The target is a phage tail assembly protein from Pseudomonadota, and the sequence used here may be just one domain of it.

Target sequence: MTKPIKQIASVTLEAPVIRGEQTIEVVELRRPQAGELRGLSLSDLLNMEVTAVIKLLPRISTPALLEQEVAALEPQDLVSIAAEIAGFLLPKSALEAGFQTA

Starting binder, an 84-residue helical minibinder: MEALVRILVTLADRFLRSMARAGYKFNEQEVVERVFNAAKRAVAKVIRELVEDHPEYRDELLEAFDRTLRGIREILEEIFREQN

In silico complex, binder last:
Amino acid sequence: MTKPIKQIASVTLEAPVIRGEQTIEVVELRRPQAGELRGLSLSDLLNMEVTAVIKLLPRISTPALLEQEVAALEPQDLVSIAAEIAGFLLPKSALEAGFQTA
Amino acid sequence: MEALVRILVTLADRFLRSMARAGYKFNEQEVVERVFNAAKRAVAKVIRELVEDHPEYRDELLEAFDRTLRGIREILEEIFREQN
Repeated sequence: MTKPIKQIASVTLEAPVIRGEQTIEVVELRRPQAGELRGLSLSDLLNMEVTAVIKLLPRISTPALLEQEVAALEPQDLVSIAAEIAGFLLPKSALEAGFQTA
Repeated sequence: MEALVRILVTLADRFLRSMARAGYKFNEQEVVERVFNAAKRAVAKVIRELVEDHPEYRDELLEAFDRTLRGIREILEEIFREQN
């Protein structure tokens, strides 16, 4: 089965989010839509500022995380999440340009 | 390949510096592994598309993939060594 353009990534948390009796071990991230990027500094996102990642994640995560839950993630889990977000934001042409300079 | 490695390493460096400014404390080895795995996924996606477009270059593209991954890991490990 040919998947459409990858719209969802899955991150397994090393340190699960504990929400009362609920434990969130896996967070699904979907590719942000333009409307979900509004209100965020595009400059901050393009520079991979952690505060921008923390504000974006509640909008695109399943289960939807609270901003304070995202801010409390272990650093290695934040890195995994940020890397998936960067993959969603990089245009194919920028990646292809990297190959052309070889 | 070298330009792609630079882009990926630059993004990782910016994020890690931002985390440090925000007061996060992190294990360098675990961070290197997480950044490397994410870079592997991104490069694999581009390589897969190139192989689909140019199947006659499959072996060369797979070799380039392997070299790119080795280069990314070496640069990431060097960056963390320099910070310590």

The site is largely helical. Target residues M48, V50, V53, P75, L78, V79 and A82 form a hydrophobic patch, with polar N47, E49 and Q76 around it, and the binder's first helix lays F15 and M19 against it. The binder also reaches target L95, G98 and F99, near the C-terminus.

All the structures and binding changes here come from a computer model assessing predicted complexes, so nothing is measured. Each step mutates the binder and is compared with the parent, meaning the best design so far.

## Step 1: S18→H, E30→D, R34→F

These three mutations give a predicted loss, and the parent stays. The variant has no reliable docked structure, so only the old contacts offer clues. Binder S18 hydrogen bonds to target E49 and the V50 backbone, where histidine may be too bulky. Binder R34 forms salt bridges with target E14 and D77, which phenylalanine cannot do, while E30 only grazes target Q76. The mutations' separate shares are unknown.

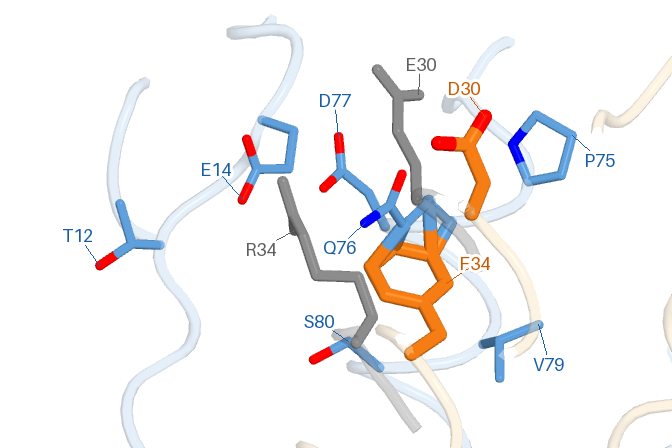
R34→F and E30→D near target E14, Q76, D77 and V79, with old side chains gray, new ones orange and target residues blue. Here and below, any dashes link polar atoms that lie close in one sampled model; the description keeps to bonds found in a majority of the models.

## Step 2: L61→F

With L61→F, predicted affinity is about the same, and the mutation is not kept. Neither side chain at this third-helix position touches the target consistently. Binder I7 picks up a contact with target L90, without apparent benefit.

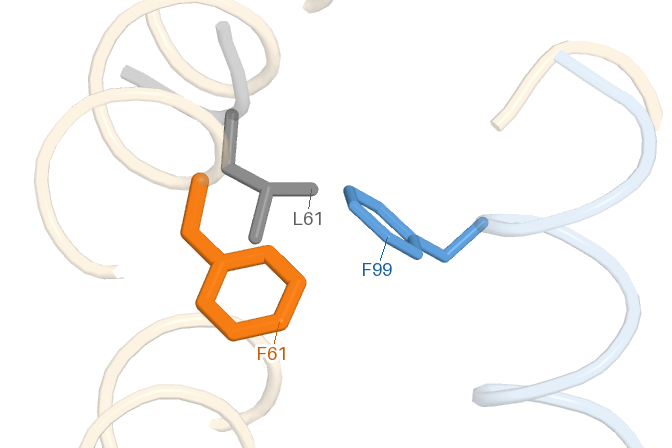
L61→F with target F99.

## Step 3: R14→K

R14→K leaves predicted binding essentially unchanged, so arginine stays. In the first helix, lysine hydrogen bonds to target N47 and rests against it just as arginine does, which suggests that either long, flexible donor will serve. Elsewhere, binder V35 takes over from V31 against target V79.

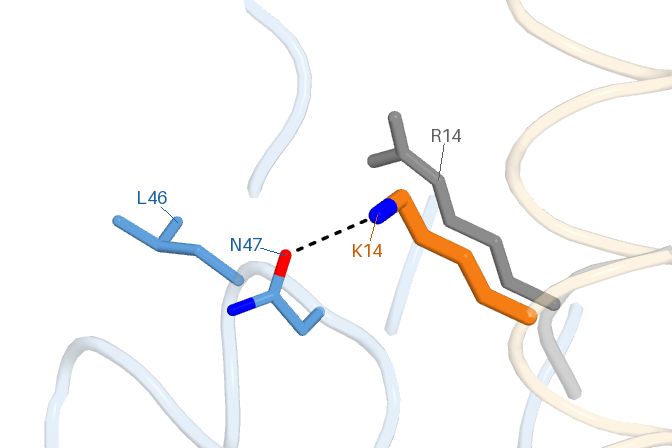
R14→K beside target L46 and N47.

## Step 4: A38→V

Replacing A38 with valine is predicted to be neutral and is not carried forward. Both residues sit against target A83 from the binder's second helix. The extra methyl groups seem to fit, but they find no new partner.

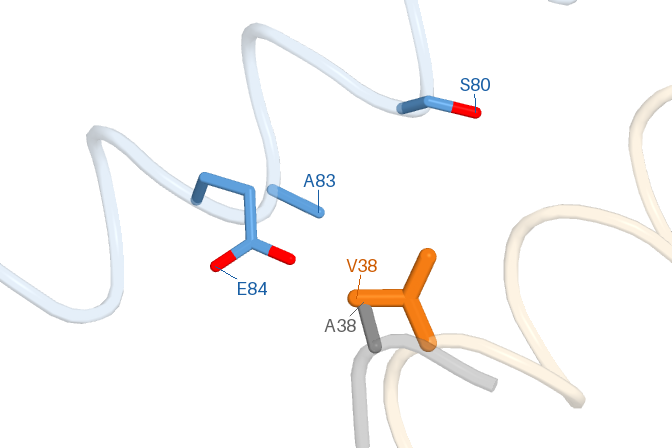
A38→V near target S80, A83 and E84.

## Step 5: L4→M, R14→Y, F15→K

Predicted affinity decreases with this trio, which is dropped. The model cannot place the variant with confidence. In the parent, binder F15 nestles among target M48, V50, V53, L78, V79 and A82, and putting a charged lysine into that nonpolar pocket is the likeliest problem. However, L4 against target F99 and R14 against target N47 change too, so F15→K is only a suspect.

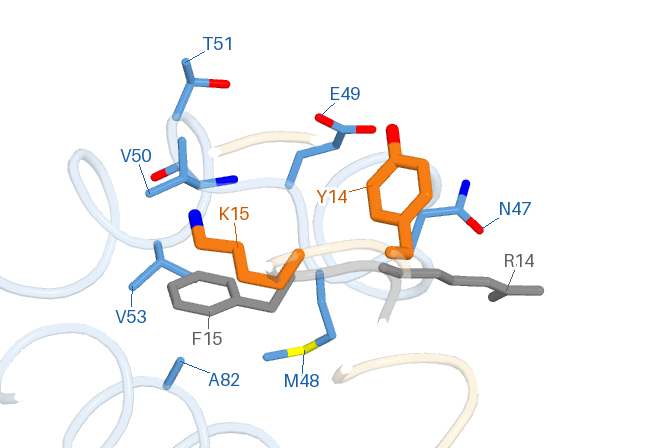
F15→K and R14→Y, laid onto the parent's pose, near target N47, M48, V50, V53 and A82.

## Step 6: M1→F, R67→E, I75→T

Together these make no appreciable predicted difference, and the parent is retained. At the binder's N-terminus, phenylalanine keeps methionine's contact with target F99, though the backbone hydrogen bond to target G98 disappears. Positions 67 and 75, in the third helix, have no lasting target contact before or after.

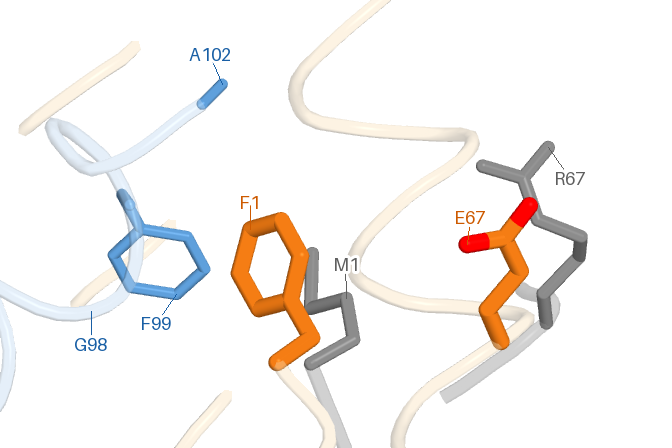
M1→F and R67→E, with target G98, F99 and A102.

## Step 7: H54→Y

H54→Y brings a large predicted gain and becomes the new parent. Histidine, in the loop after the second helix, has no stable contact with the target. Tyrosine lies against target E96, F99 and Q100 and hydrogen bonds to E96 and Q100. Its longer reach probably explains this, with a ring to cover nonpolar surface and a hydroxyl to meet polar neighbors.

The rest of the interface adjusts. Binder M19 gains target L78, V35 replaces F26 on target P75, and L11 leaves target M48. Binder S18 trades its hydrogen bond to target E49 for one to the M48 backbone.

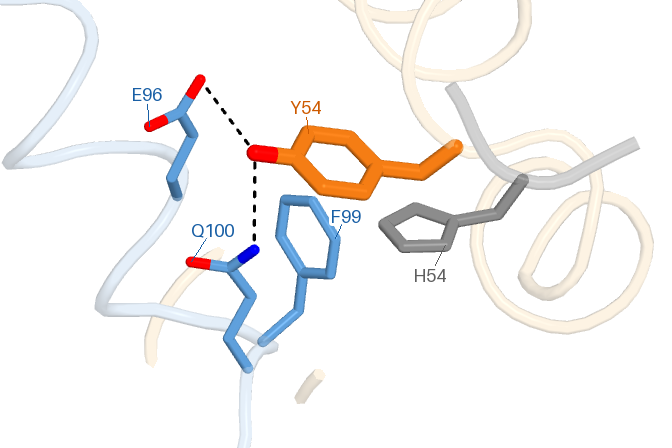
H54→Y among target E96, F99 and Q100, with the old binder laid onto the new pose.

## Step 8: A3→P, A64→V, L69→A

This set yields a further predicted gain, and all three mutations join Y54 in the parent. Proline touches target G98 as alanine does, and it generally suits the first turn of a helix. Third-helix positions 64 and 69 make no persistent target contact in either form.

The added contacts are elsewhere, with binder L4 against target F99 and binder Y57 against target Q100. The binder may be seating better around the target's C-terminal end, but no one mutation can take the credit.

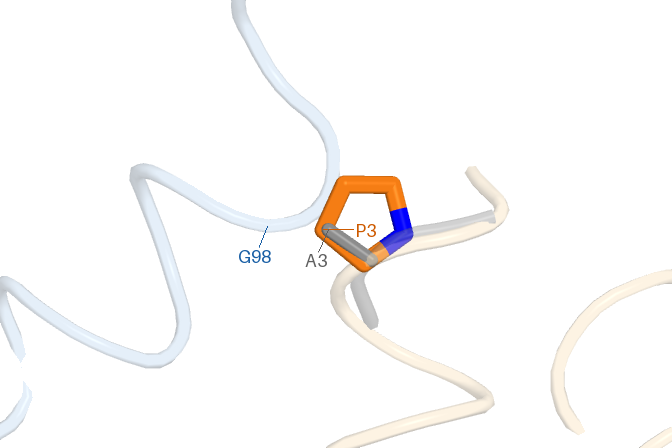
A3→P next to target G98.

## Step 9: M19→L, E28→R, R58→A

A large predicted loss follows, and the set is discarded. No trustworthy complex emerges. Binder M19 spans target V50, P75, L78 and V79 in the parent, and shorter, branched leucine may fit that surface less well. E28 in the first loop and R58 in the third helix have no regular target partners, but replacing them could affect the binder's own fold.

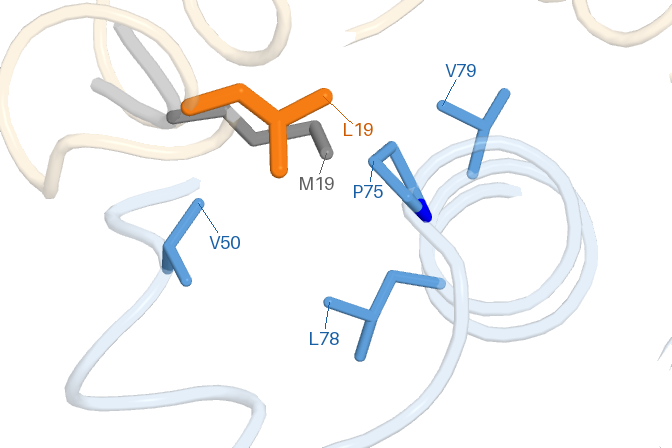
M19→L among target V50, P75, L78 and V79.

## Step 10: V46→R

On its own, V46→R sharply decreases predicted affinity, so valine stays. This second-helix residue only brushes target L95, and the variant's placement is too uncertain to read. The thin contact hardly explains so large a drop. A long, charged side chain may be awkward where the binder's helices meet each other and the target.

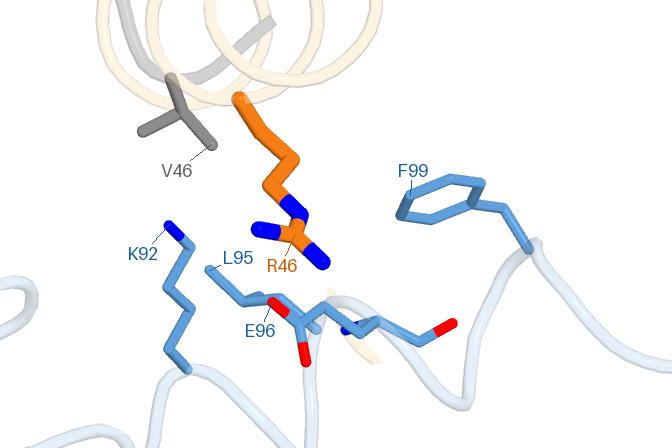
V46→R, laid onto the parent's pose, near target K92, L95, E96 and F99.

## Step 11: L50→I

The swap L50→I produces a large predicted loss and is rejected. Binder L50 presses on target F99 from the second helix, while the isoleucine variant has no dependable binding mode. The two residues are isomers, so shape is the likely issue. Isoleucine branches closer to the backbone, which may spoil the fit to F99 or the local helix packing.

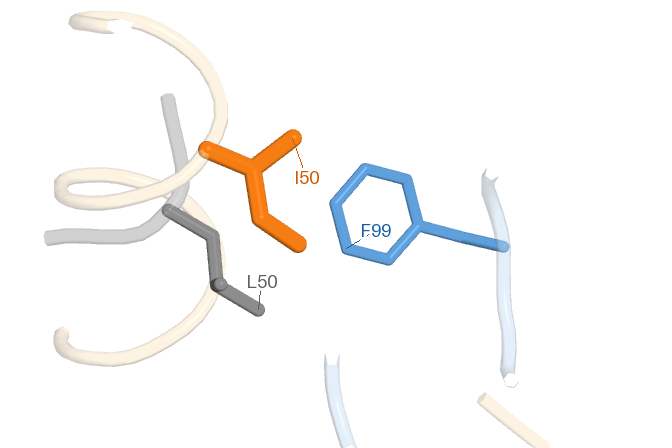
L50→I, laid onto the parent's pose, with target F99.

## Step 12: P3→G, R58→A, L61→F

Predicted affinity falls steeply with this combination, and the parent stands. Again the docking is uncertain. Glycine removes the ring that meets target G98 and may loosen the start of the first helix. Binder L61 now touches target F99, so the neutral result for L61→F in step 2 need not hold here. R58→A also features in step 9, but is never tested alone.

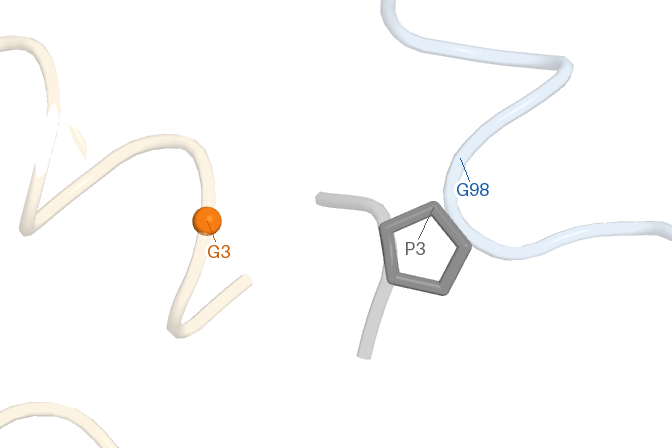
P3→G, laid onto the parent's pose, beside target G98.

## Step 13: P3→G, F26→L, V46→R

The result is a predicted loss, and none of the three is kept. Binder G3 hardly reaches target G98, and Y57 loses target Q100. Meanwhile, binder L26 and R46 settle against target P75 and L95 respectively, so added contacts do not guarantee a better design.

Arginine evidently can be accommodated at position 46 in this model. The contacts do not explain why the loss is smaller than with V46→R alone.

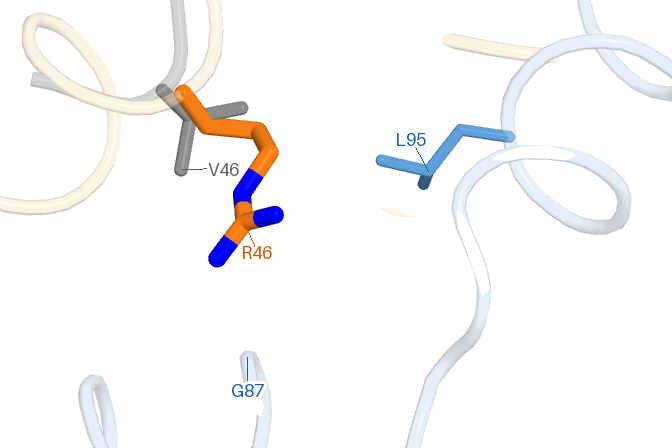
V46→R near target G87 and L95.

## Step 14: L4→Y, A39→E, K45→P

These mutations cause a large predicted loss and are left behind. Binder Y4 still covers target L95, G98 and F99, but exchanges the backbone hydrogen bond with G98 for bonds to the L95 and E96 backbone. E39 puts a charge against nonpolar target V79, which alanine only skims. P45 removes a salt bridge with target E84, along with a like-charge approach to target K6, and probably distorts the second helix.

Nearby, binder P3 loses target G98 and L50 loses F99. Y54 hydrogen bonds to target Q100 instead of E96, and binder D53 comes close to the similarly negative E96. The disruption is broad and cannot be pinned on one mutation.

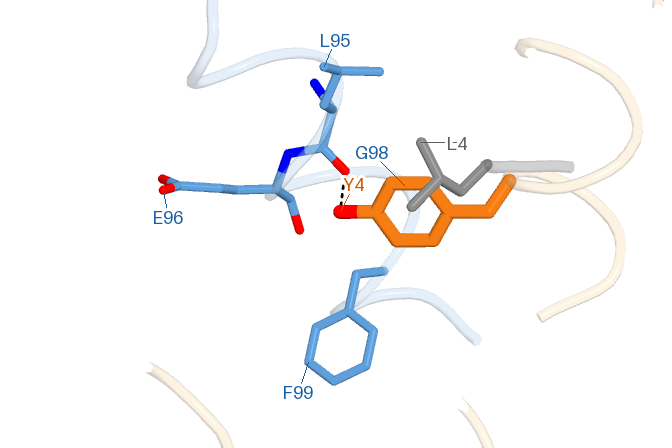
L4→Y among target L95, E96, G98 and F99.

## Step 15: F26→L

Taken alone, F26→L is roughly neutral in the prediction and is not adopted. The loop phenylalanine has no consistent target contact in this parent, and leucine just grazes target P75. Binder S18 switches a hydrogen bond from the target's M48 backbone to E49. The result suggests that step 13's loss comes mainly from its other mutations.

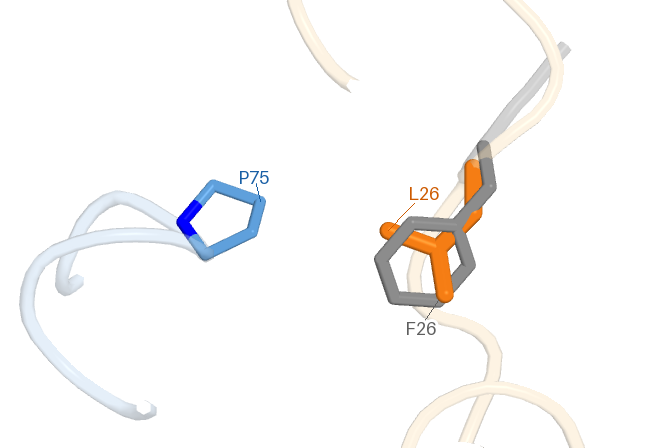
F26→L beside target P75.

## Step 16: M1→F

M1→F by itself gives a large predicted loss, so methionine remains. Binder M1 only lightly touches target G98 and F99, and the variant yields no convincing complex. The same mutation is tolerated in step 6, with different companions and an earlier parent. Perhaps a rigid ring fits less easily now that Y54 and Y57 also surround F99, but the contacts do not settle it.

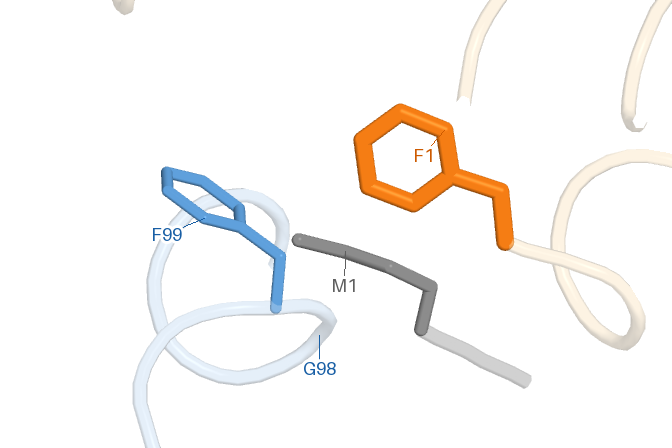
M1→F, laid onto the parent's pose, near target G98 and F99.

## Step 17: G71→A

Predicted affinity holds steady with G71→A, and the parent is unchanged. Neither residue engages the target from this third-helix position. Alanine usually stabilizes a helix relative to glycine, but any such effect does not show in the modelled binding.

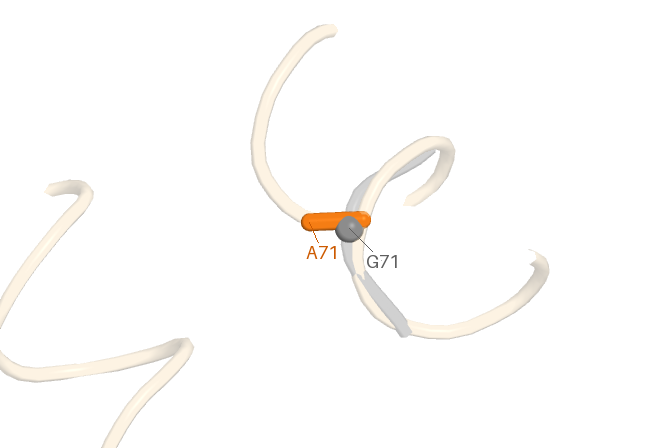
G71→A, with no target residue close enough to draw.

## Step 18: N27→D

N27→D registers as neither a predicted gain nor a loss, and is not kept. The loop position makes no sustained target contact, so the new negative charge has no partner there. Binder S18 again swaps the target's M48 backbone for E49, suggesting that the two hydrogen bonds are about interchangeable.

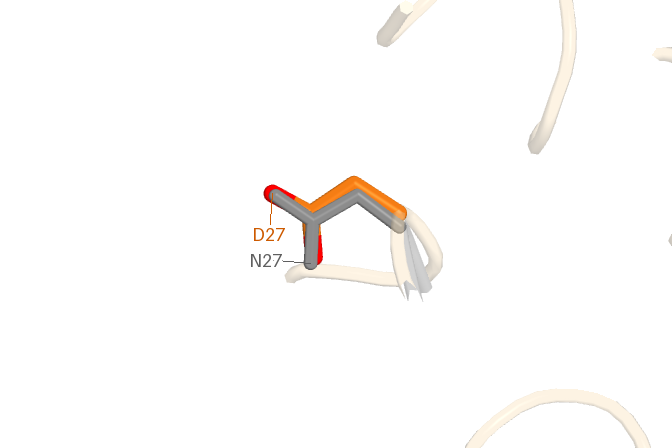
N27→D, with no target residue near enough to show.

## The resulting design

The best design is the one from step 8, carrying A3→P, H54→Y, A64→V and L69→A. Its interface is confidently modelled, and it shows a large predicted gain over the start.

Final sequence: MEPLVRILVTLADRFLRSMARAGYKFNEQEVVERVFNAAKRAVAKVIRELVEDYPEYRDELLEVFDRTARGIREILEEIFREQN

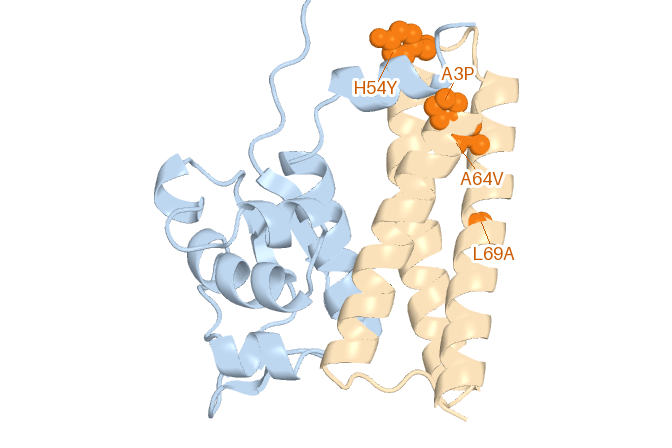
The final complex, with the target pale blue, the binder pale orange and side chains that differ from the start as orange spheres.

## What this target wants

The predictions favor a binder that covers two hydrophobic areas. On the patch around target V50, L78 and V79, binder F15 and M19 supply a ring and a flexible nonpolar chain, though neither is mutated alone. At the polar rim, arginine or lysine at binder position 14 meets target N47, small S18 hydrogen bonds to the target backbone, and R21 pairs with target E49.

Around target F99, the model favors leucine at binder position 50 and tyrosine at 54, where it also reaches target E96 and Q100. That tyrosine is the clearest single improvement. Binder P3 and L4 cover target G98, while L4, Y57 and L61 add to the packing on F99.

On the final design, the predictions argue against isoleucine at 50, arginine at 46 and phenylalanine at 1. With less certainty, they discourage charge in the hydrophobic patch, glycine at 3 and proline within the second helix. Modest swaps at peripheral positions such as 26, 27 and 71 make little predicted difference.